Changes to a minibinder against FLOWERING LOCUS T

The binder covered a patch of commelinid Protein FLOWERING LOCUS T formed mainly by a long loop and the helix that follows it. The effects reported here come from a structural model, so both structures and outcomes are plausible predictions that no experiment has checked.

Target sequence: MLRSRDPLIIGRIVGDVVDYFDASARLRVSYGNREITVGSELRPSQVANQPTVRITGRAGSLYTLVMVDPDVPGPSDPSEREYLHWFVTDIPEGGDVGHGTEVVAYEKPQPTAGIHRLAFVVFRQAAREAIYAPGWRSNFITRDMAECYNLGAPVAAAYFNCQRESSCGGRRWQG

Starting binder, 63 residues: QKEKLIKQFKKELKKFKDLLKMAKEIVDPKSKNYDPELKPQFKQNIPLLKRRIKRIEKEIKKQ

Backbone model:
């Protein structure tokens, strides 16, 4: 009953990206001065630059963050699920994501069809480890990454919705 | 529809199989493509590539 009201379950981040988990850390994601509300909509122009991210949880811990889009190239046929937008490791508890090690650089969302979910998933690391970038962004699978690097279940997640902006990008509208 | 999806999965399968072959060569000291500076990255990539290949093969089999 309580699980059915969880925005992560309603938004199917639980299911499409991760299995059910009991949150044990707090994830705060802010674009500019605006902390995201889980499941809210943000325009591509609002998320063009990487956000500030803070993770509070077990003191002294290090965290791994991934940002993925499970709705690529579009939500009705997500044949390239998931697209890896950002991958940061060794994020200290209570510190900003900028103190971590960026494994895959932030790539702004640019949805072309439909409404895309942009999910942030956080894992607690057992120790500082050398994690190297995969050589691909599309067809990334968060579950496989977590298993192969022994990261366990997620400790926090959030997401926002994003779709192509209504402004015409110029020449396409003129035909 | 299903034909387009299968064709796309087969393209992805070839891509990941080629990447796995390259990764195995890079990490193998007996290979002429061995590269000890790249070995740690490609060694980590091998299990991810193997799992991705299995998932794609499973999706093709469902069709």
């Amino acid at each position: 009953m309580l699980r059915s009201r969880d925005p992560l379950i309603i938004g199917r981040i639980v299911g499409d990206v991760v299995d059910y988990f009991d949150a044990s850390a707090r994830l705060r994601v802010s674009y500019g001065n605006r902390e995201i509300t889980v499941g809210s909509e943000l325009r591509p122009s609002q998320v063009a630059n990487q956000p500030t991210v803070r993770i509070t949880g077990r003191a002294g811990s290090l965290y791994t963050l991934v940002m993925v889009d499970p709705d690529v190239p579009g939500p009705s046929d997500p044949s390239e699920r998931e697209y890896l937008h950002w991958f940061v490791t060794d994020i200290p508890e209570g510190g900003d994501v900028g103190h971590g090690t960026e494994v895959v650089a932030y790539e702004k969302p640019q949805p072309t069809a439909g409404i895309h979910r942009l999910a942030f998933v956080v894992f607690r690391q057992a120790a500082r480890e050398a994690i190297y970038a995969p050589g691909w962004r599309s067809n990334f699978i968060t579950r496989d990454m977590a298993e192969c690097y022994n990261l366990g279940a997620p400790v926090a997640a959030a997401y926002f919705n994003c779709q192509r902006e209504s402004s015409c990008g110029g020449r396409r509208w003129q035909g | 529809q299903k034909e387009k999806l299968i064709k796309q999965f087969k393209k992805e399968l070839k891509k990941f199989k080629d990447l796995l072959k390259m990764a195995k060569e890079i990490v193998d000291p007996k290979s002429k493509n061995y590269d000890p500076e790249l070995k740690p990255q490609f060694k980590q990539n091998i299990p991810l590539l193997k799992r991705r290949i299995k998932r794609i093969e499973k999706e093709i089999k469902k069709q």

At the start, the binder's second helix made most of the contacts, reaching from target Y132 and W136 in the loop to D144, E147 and C148 in the helix. Each trial was compared with the parent, meaning the best design up to that point.

Trial 1, Q8N/F16L, ranked lower than the starting design. Binder Q8 had hydrogen bonded to target S79, and F16 had rested against target W136 and N139. The variant could not be placed reliably. Both new side chains were smaller, but their effects could not be separated.

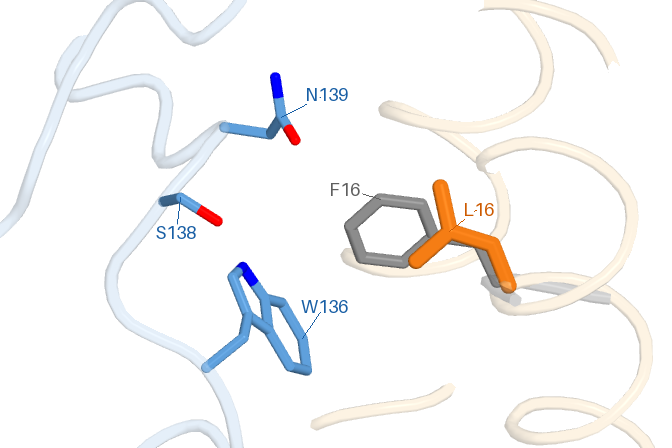
F16L overlaid on the parent's pose, with the old side chain in gray, the new one in orange, and target W136, S138 and N139 in blue. The close-ups each come from a single predicted structure, whose polar contacts are dashed; the text follows the consensus of the predictions, so the two can differ.

In trial 2, E12P/Q44E was predicted to impair binding. Binder Q44 had hydrogen bonded to the backbone of target A130 and Y132, while E12 only grazed target N139. No dependable pose emerged. Glutamate lacks the amide hydrogens of glutamine and proline can break a helix, so either change could have been responsible.

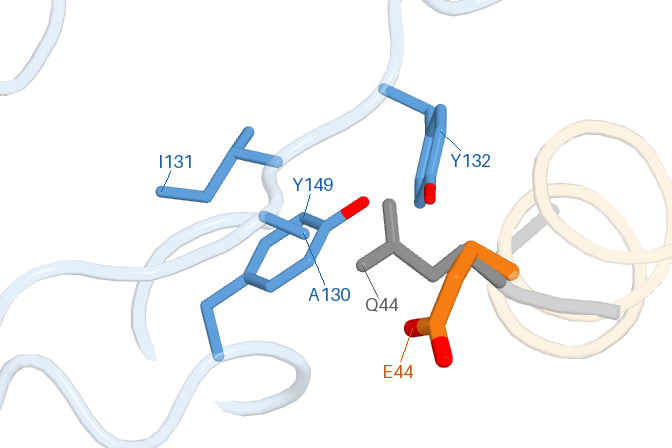
Q44E beside target A130, I131, Y132 and Y149.

Trial 3 combined L5F/L19V/Q44Y/R55K and was predicted to be deleterious. Binder L5 and L19 had made only faint contact, whereas Q44 held the target's loop backbone and R55 formed a salt bridge with target D144. Those two were the likelier sources of the loss, though the variant's placement was too uncertain to tell.

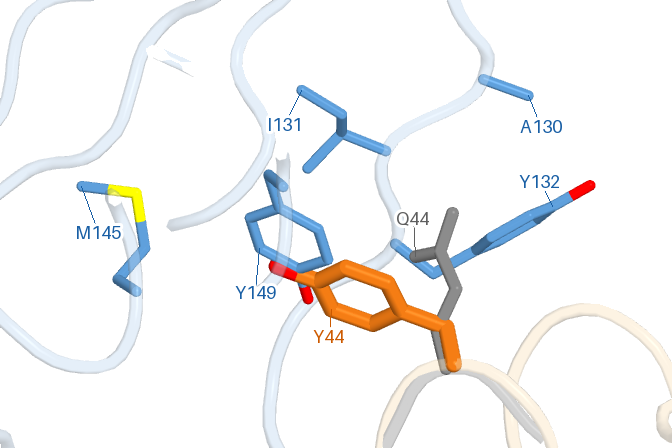
Q44Y overlaid on the parent's pose, near target A130, Y132, M145 and Y149.

P47Q/K62A, in trial 4, ranked higher and became the parent. Binder position 47 brushed target C148 before and after, and position 62 had no lasting contact. Elsewhere, binder N45 gained a hydrogen bond to the backbone of target A133, and R51 lost its salt bridge to target D144. Removing a proline may have let the second helix settle, but that change was not tested alone.

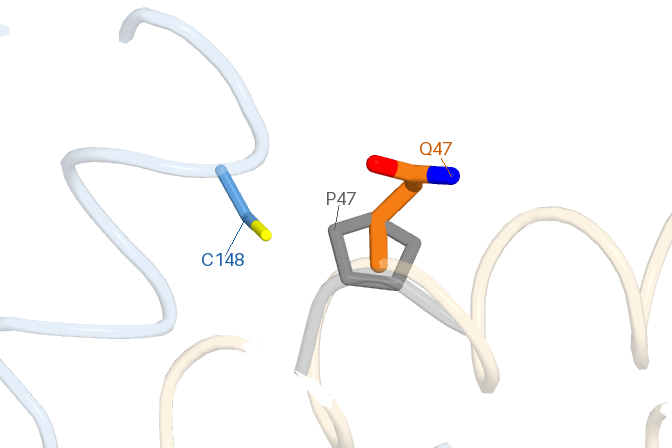
P47Q next to target C148.

Trial 5, Q8L/R55S, was predicted to be strongly deleterious. In the parent, binder Q8 lay against target S79 and R55 paired with target D144. The variant had no trustworthy pose. Serine is short and uncharged, so losing the salt bridge was a plausible cause, with Q8L possibly contributing.

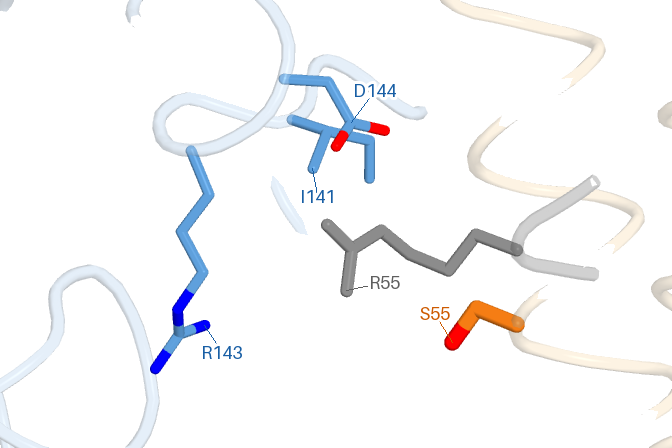
R55S with target I141, R143 and D144.

With Q44D/Q47K, trial 6 ranked far lower. Binder Q47 had hardly engaged the target, but Q44 had bonded to the loop backbone while lying against target Y132 and Y149. The new contacts could not be resolved. Aspartate is shorter and cannot donate hydrogen bonds, which probably made it a poor substitute.

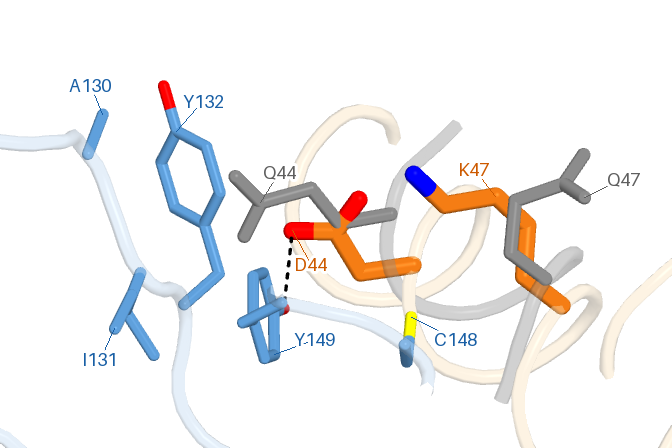
Q44D/Q47K near target A130, Y132, C148 and Y149.

Trial 7 introduced K15S/R55Y, which was predicted to impair binding severely. Binder K15 had hydrogen bonded to target S138 and N139, and R55 had balanced the charge of target D144. The variant's position was uncertain. Serine probably lacked the reach of lysine, and tyrosine could not form the salt bridge.

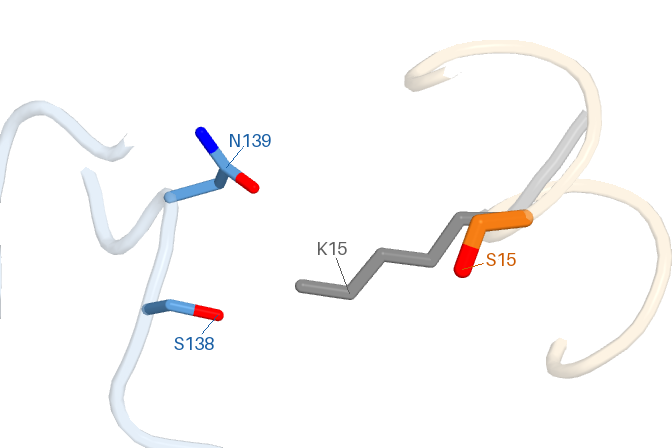
K15S overlaid on the parent's pose, beside target S138 and N139.

In trial 8, K15Q/L19F ranked lower. It removed the binder lysine that bonded to target S138 and N139 and enlarged a side chain that had skimmed target W136. Without a reliable pose, lost polar contacts could not be distinguished from crowding.

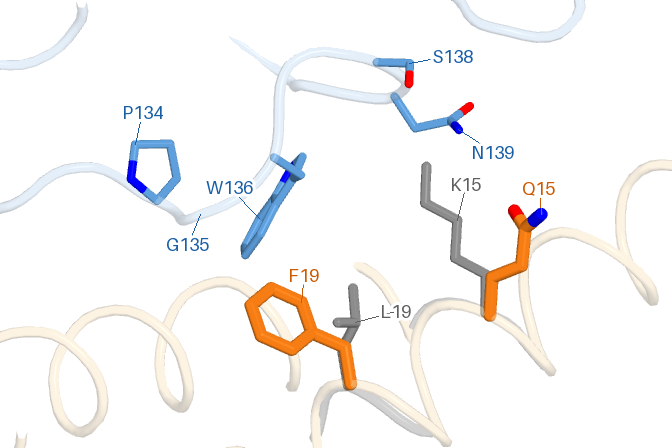
K15Q/L19F with target P134, G135, W136, S138 and N139.

Trial 9, E37H/R52S, was predicted to be strongly beneficial, and both changes were carried forward. Binder R52 had bonded to the backbone of target N139 and leaned on I141, whereas S52 hydrogen bonded to target D144. Binder L19 took over from F16 against target W136, and Q8 gained a bond to the backbone of target S79. Position 37, in a binder loop, had no stable contact in either form. The small serine may have allowed a closer fit, although its share was not isolated.

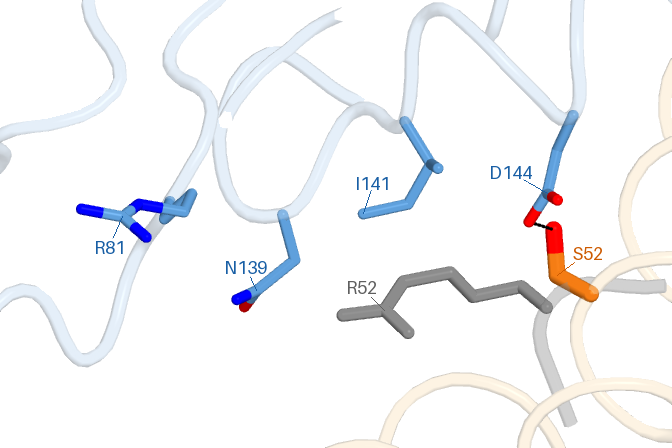
R52S among target R81, N139, I141 and D144.

L19I/R55Y ranked far below the new parent in trial 10. Binder L19 had sat against target W136, and R55 had lain along target I141 while pairing with D144. No reliable pose was found. Every replacement of R55 had accompanied a loss, including the still positive lysine, suggesting that arginine's shape mattered along with its charge.

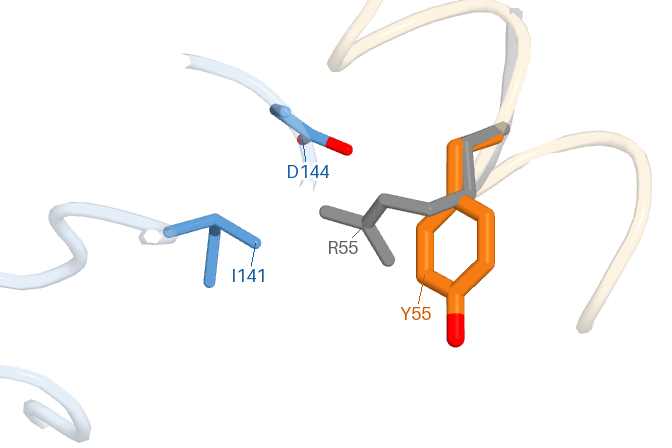
R55Y overlaid on the parent's pose, near target I141 and D144.

Trial 11, Q8K/F9Y/R51I/I56T, was predicted to improve binding and became the parent. Binder I51 gave up the arginine's salt bridge to target E147 but fitted against D144, E147 and C148, suggesting that a nonpolar side chain sufficed there. Binder position 8 lost target S79 and only grazed P78, while positions 9 and 56 stayed off the interface. Binder K15 added packing against target N139, and Q44 added a hydrogen bond to target Y149. No single change could be credited.

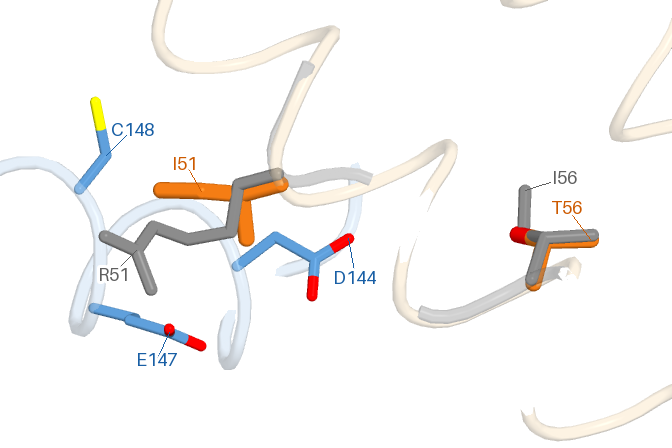
R51I/I56T with target D144, E147 and C148.

In trial 12, N45Y/I51L was predicted to be highly deleterious. Binder N45 had hydrogen bonded to the backbone of target A133 and G135, and tyrosine covered that loop without those bonds. L51 kept the neighbours of I51. Despite new contacts along the first helix, binder K15 lost its bonds to target S138 and N139, so the bulky ring may have shifted the binder.

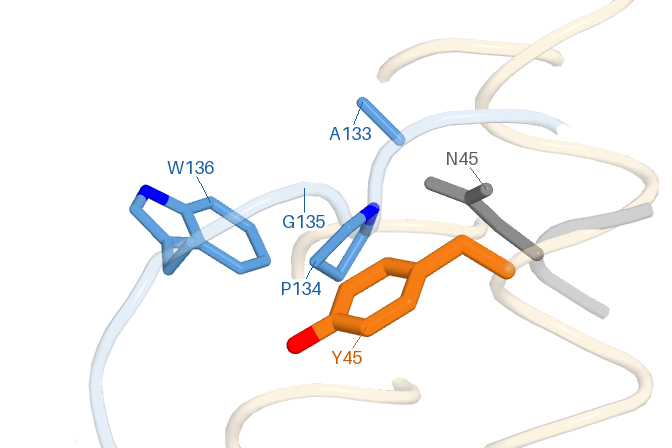
N45Y against target A133, P134, G135 and W136.

Trial 13 paired L19F/I51L and ranked lower. Both side chains kept their target partners, but binder K15 loosened its hold on target S138 and N139, and N45 lost its bond to target G135. Binder R55 also came close to the like charge of target R143. The altered shapes may have disturbed polar contacts some distance away.

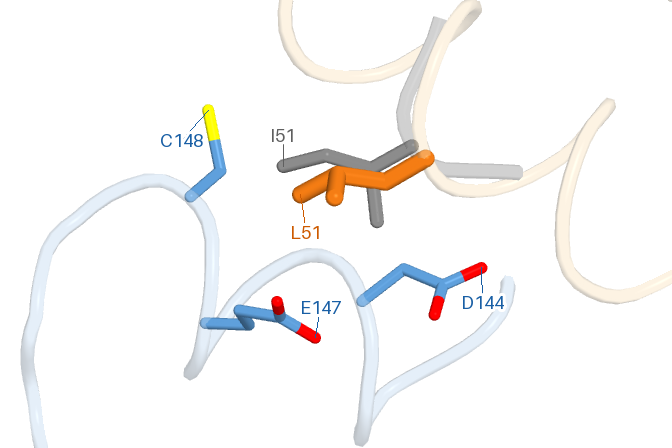
I51L beside target D144, E147 and C148.

For Q41V/Q44E, in trial 14, binding was predicted to be greatly impaired. The two binder glutamines had bonded to the backbone of target A130, Y132 and A133. The variant adopted a different pose, with V41 on target G39 and E44 near target I115, N161 and the similarly charged E41. The move suggested that the amides had helped anchor the binder on the loop.

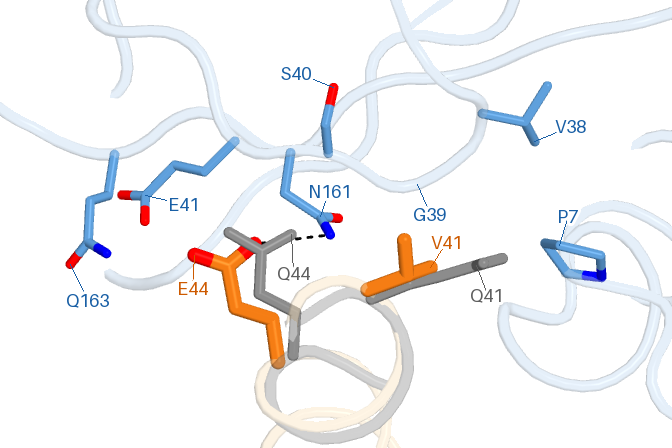
Q41V/Q44E with the parent overlaid on the new pose, near target G39, E41 and N161.

Trial 15, K8N/Q41W/Q44L/L48K, ranked far lower. It removed both of those amides and put a charge at binder position 48, where leucine had nestled among target W136, D144, M145 and C148. The variant could not be positioned with confidence, and any of these losses might have explained the result.

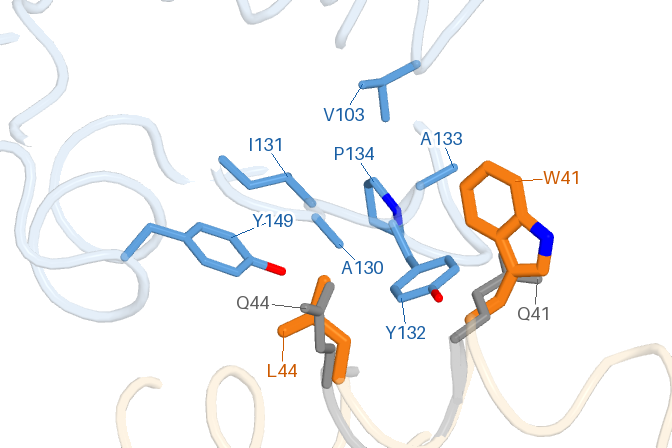
Q41W/Q44L overlaid on the parent's pose, near target A130, Y132, A133 and Y149.

Q41M/N45M was predicted to be deleterious in trial 16. The binder's methionines still touched target Y132 and W136, respectively, but the hydrogen bonds to the backbone of A133 and G135 were gone. Binder L48 also lost contact with target M145. Nonpolar contact apparently did not make up for the amides.

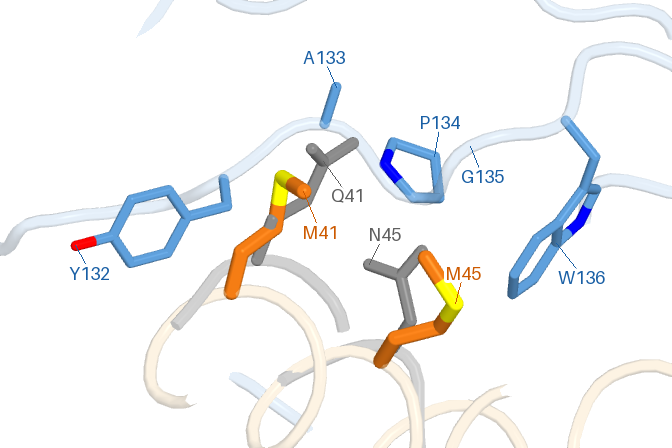
Q41M/N45M along target Y132, A133, P134, G135 and W136.

Trial 17, E12G/F16Y/K24E/K30N, was predicted to be roughly neutral, and the parent was kept. Binder Y16 added a hydrogen bond to the backbone of target N139, position 12 remained marginal, and positions 24 and 30 had no lasting contact. Binder Q44 lost its bond to target Y149 and L48 slipped off target M145, so gains and losses may have cancelled.

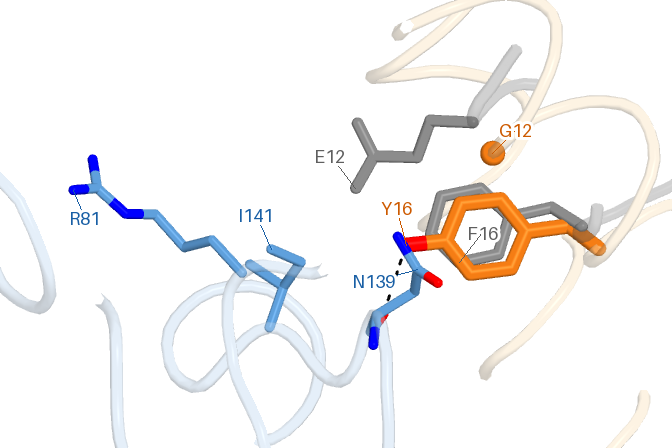
E12G/F16Y near target R81, N139 and I141.

In trial 18, E12V/L48E ranked far below the parent. Binder E12 had been peripheral, while L48 occupied the largely nonpolar patch around target W136, M145 and C148. No credible pose was obtained. Burying a carboxylate there, next to target D144, was the likelier cause, consistent with the poor result for the variant carrying L48K.

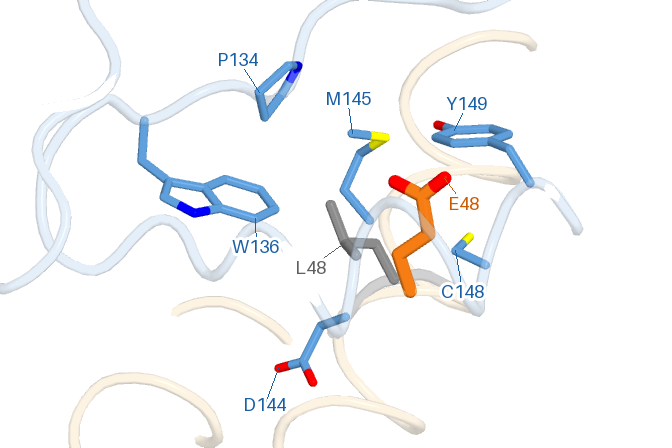
L48E overlaid on the parent's pose, among target W136, D144, M145 and C148.

The best design was that of trial 11, which carried Q8K/F9Y/E37H/P47Q/R51I/R52S/I56T/K62A. It ranked far higher than the start, and its interface was predicted with confidence.

Final binder: QKEKLIKKYKKELKKFKDLLKMAKEIVDPKSKNYDPHLKPQFKQNIQLLKISIKRTEKEIKAQ

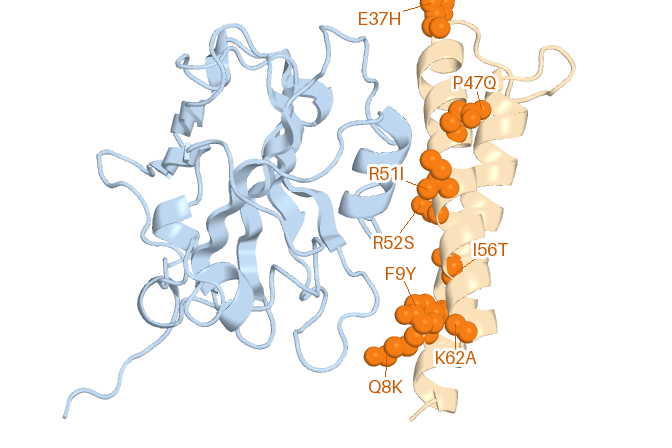
The whole final complex, with the target in pale blue, the binder in pale orange and the side chains that differ from the start as orange spheres.

Overall, the predictions favored a binder helix that offered amides to the target's loop backbone: Q41 to target A133, Q44 to target A130 and Y132, and N45 to target A133 and G135. Beside these they favored nonpolar packing, with binder L19, L48 and L49 on target W136 and I51 against the target helix. Target D144 was best served by a small polar residue at binder position 52 and arginine at 55, and target S138 and N139 by lysine at binder position 15. The favored designs also lacked proline at 47.

The predictions disfavored acidic, aromatic or aliphatic replacements for the binder's amides, a charge of either sign at 48, and replacement of K15, L19 or R55. Variants with leucine in place of I51 also ranked lower. Because every trial combined changes, each of these preferences remained an inference.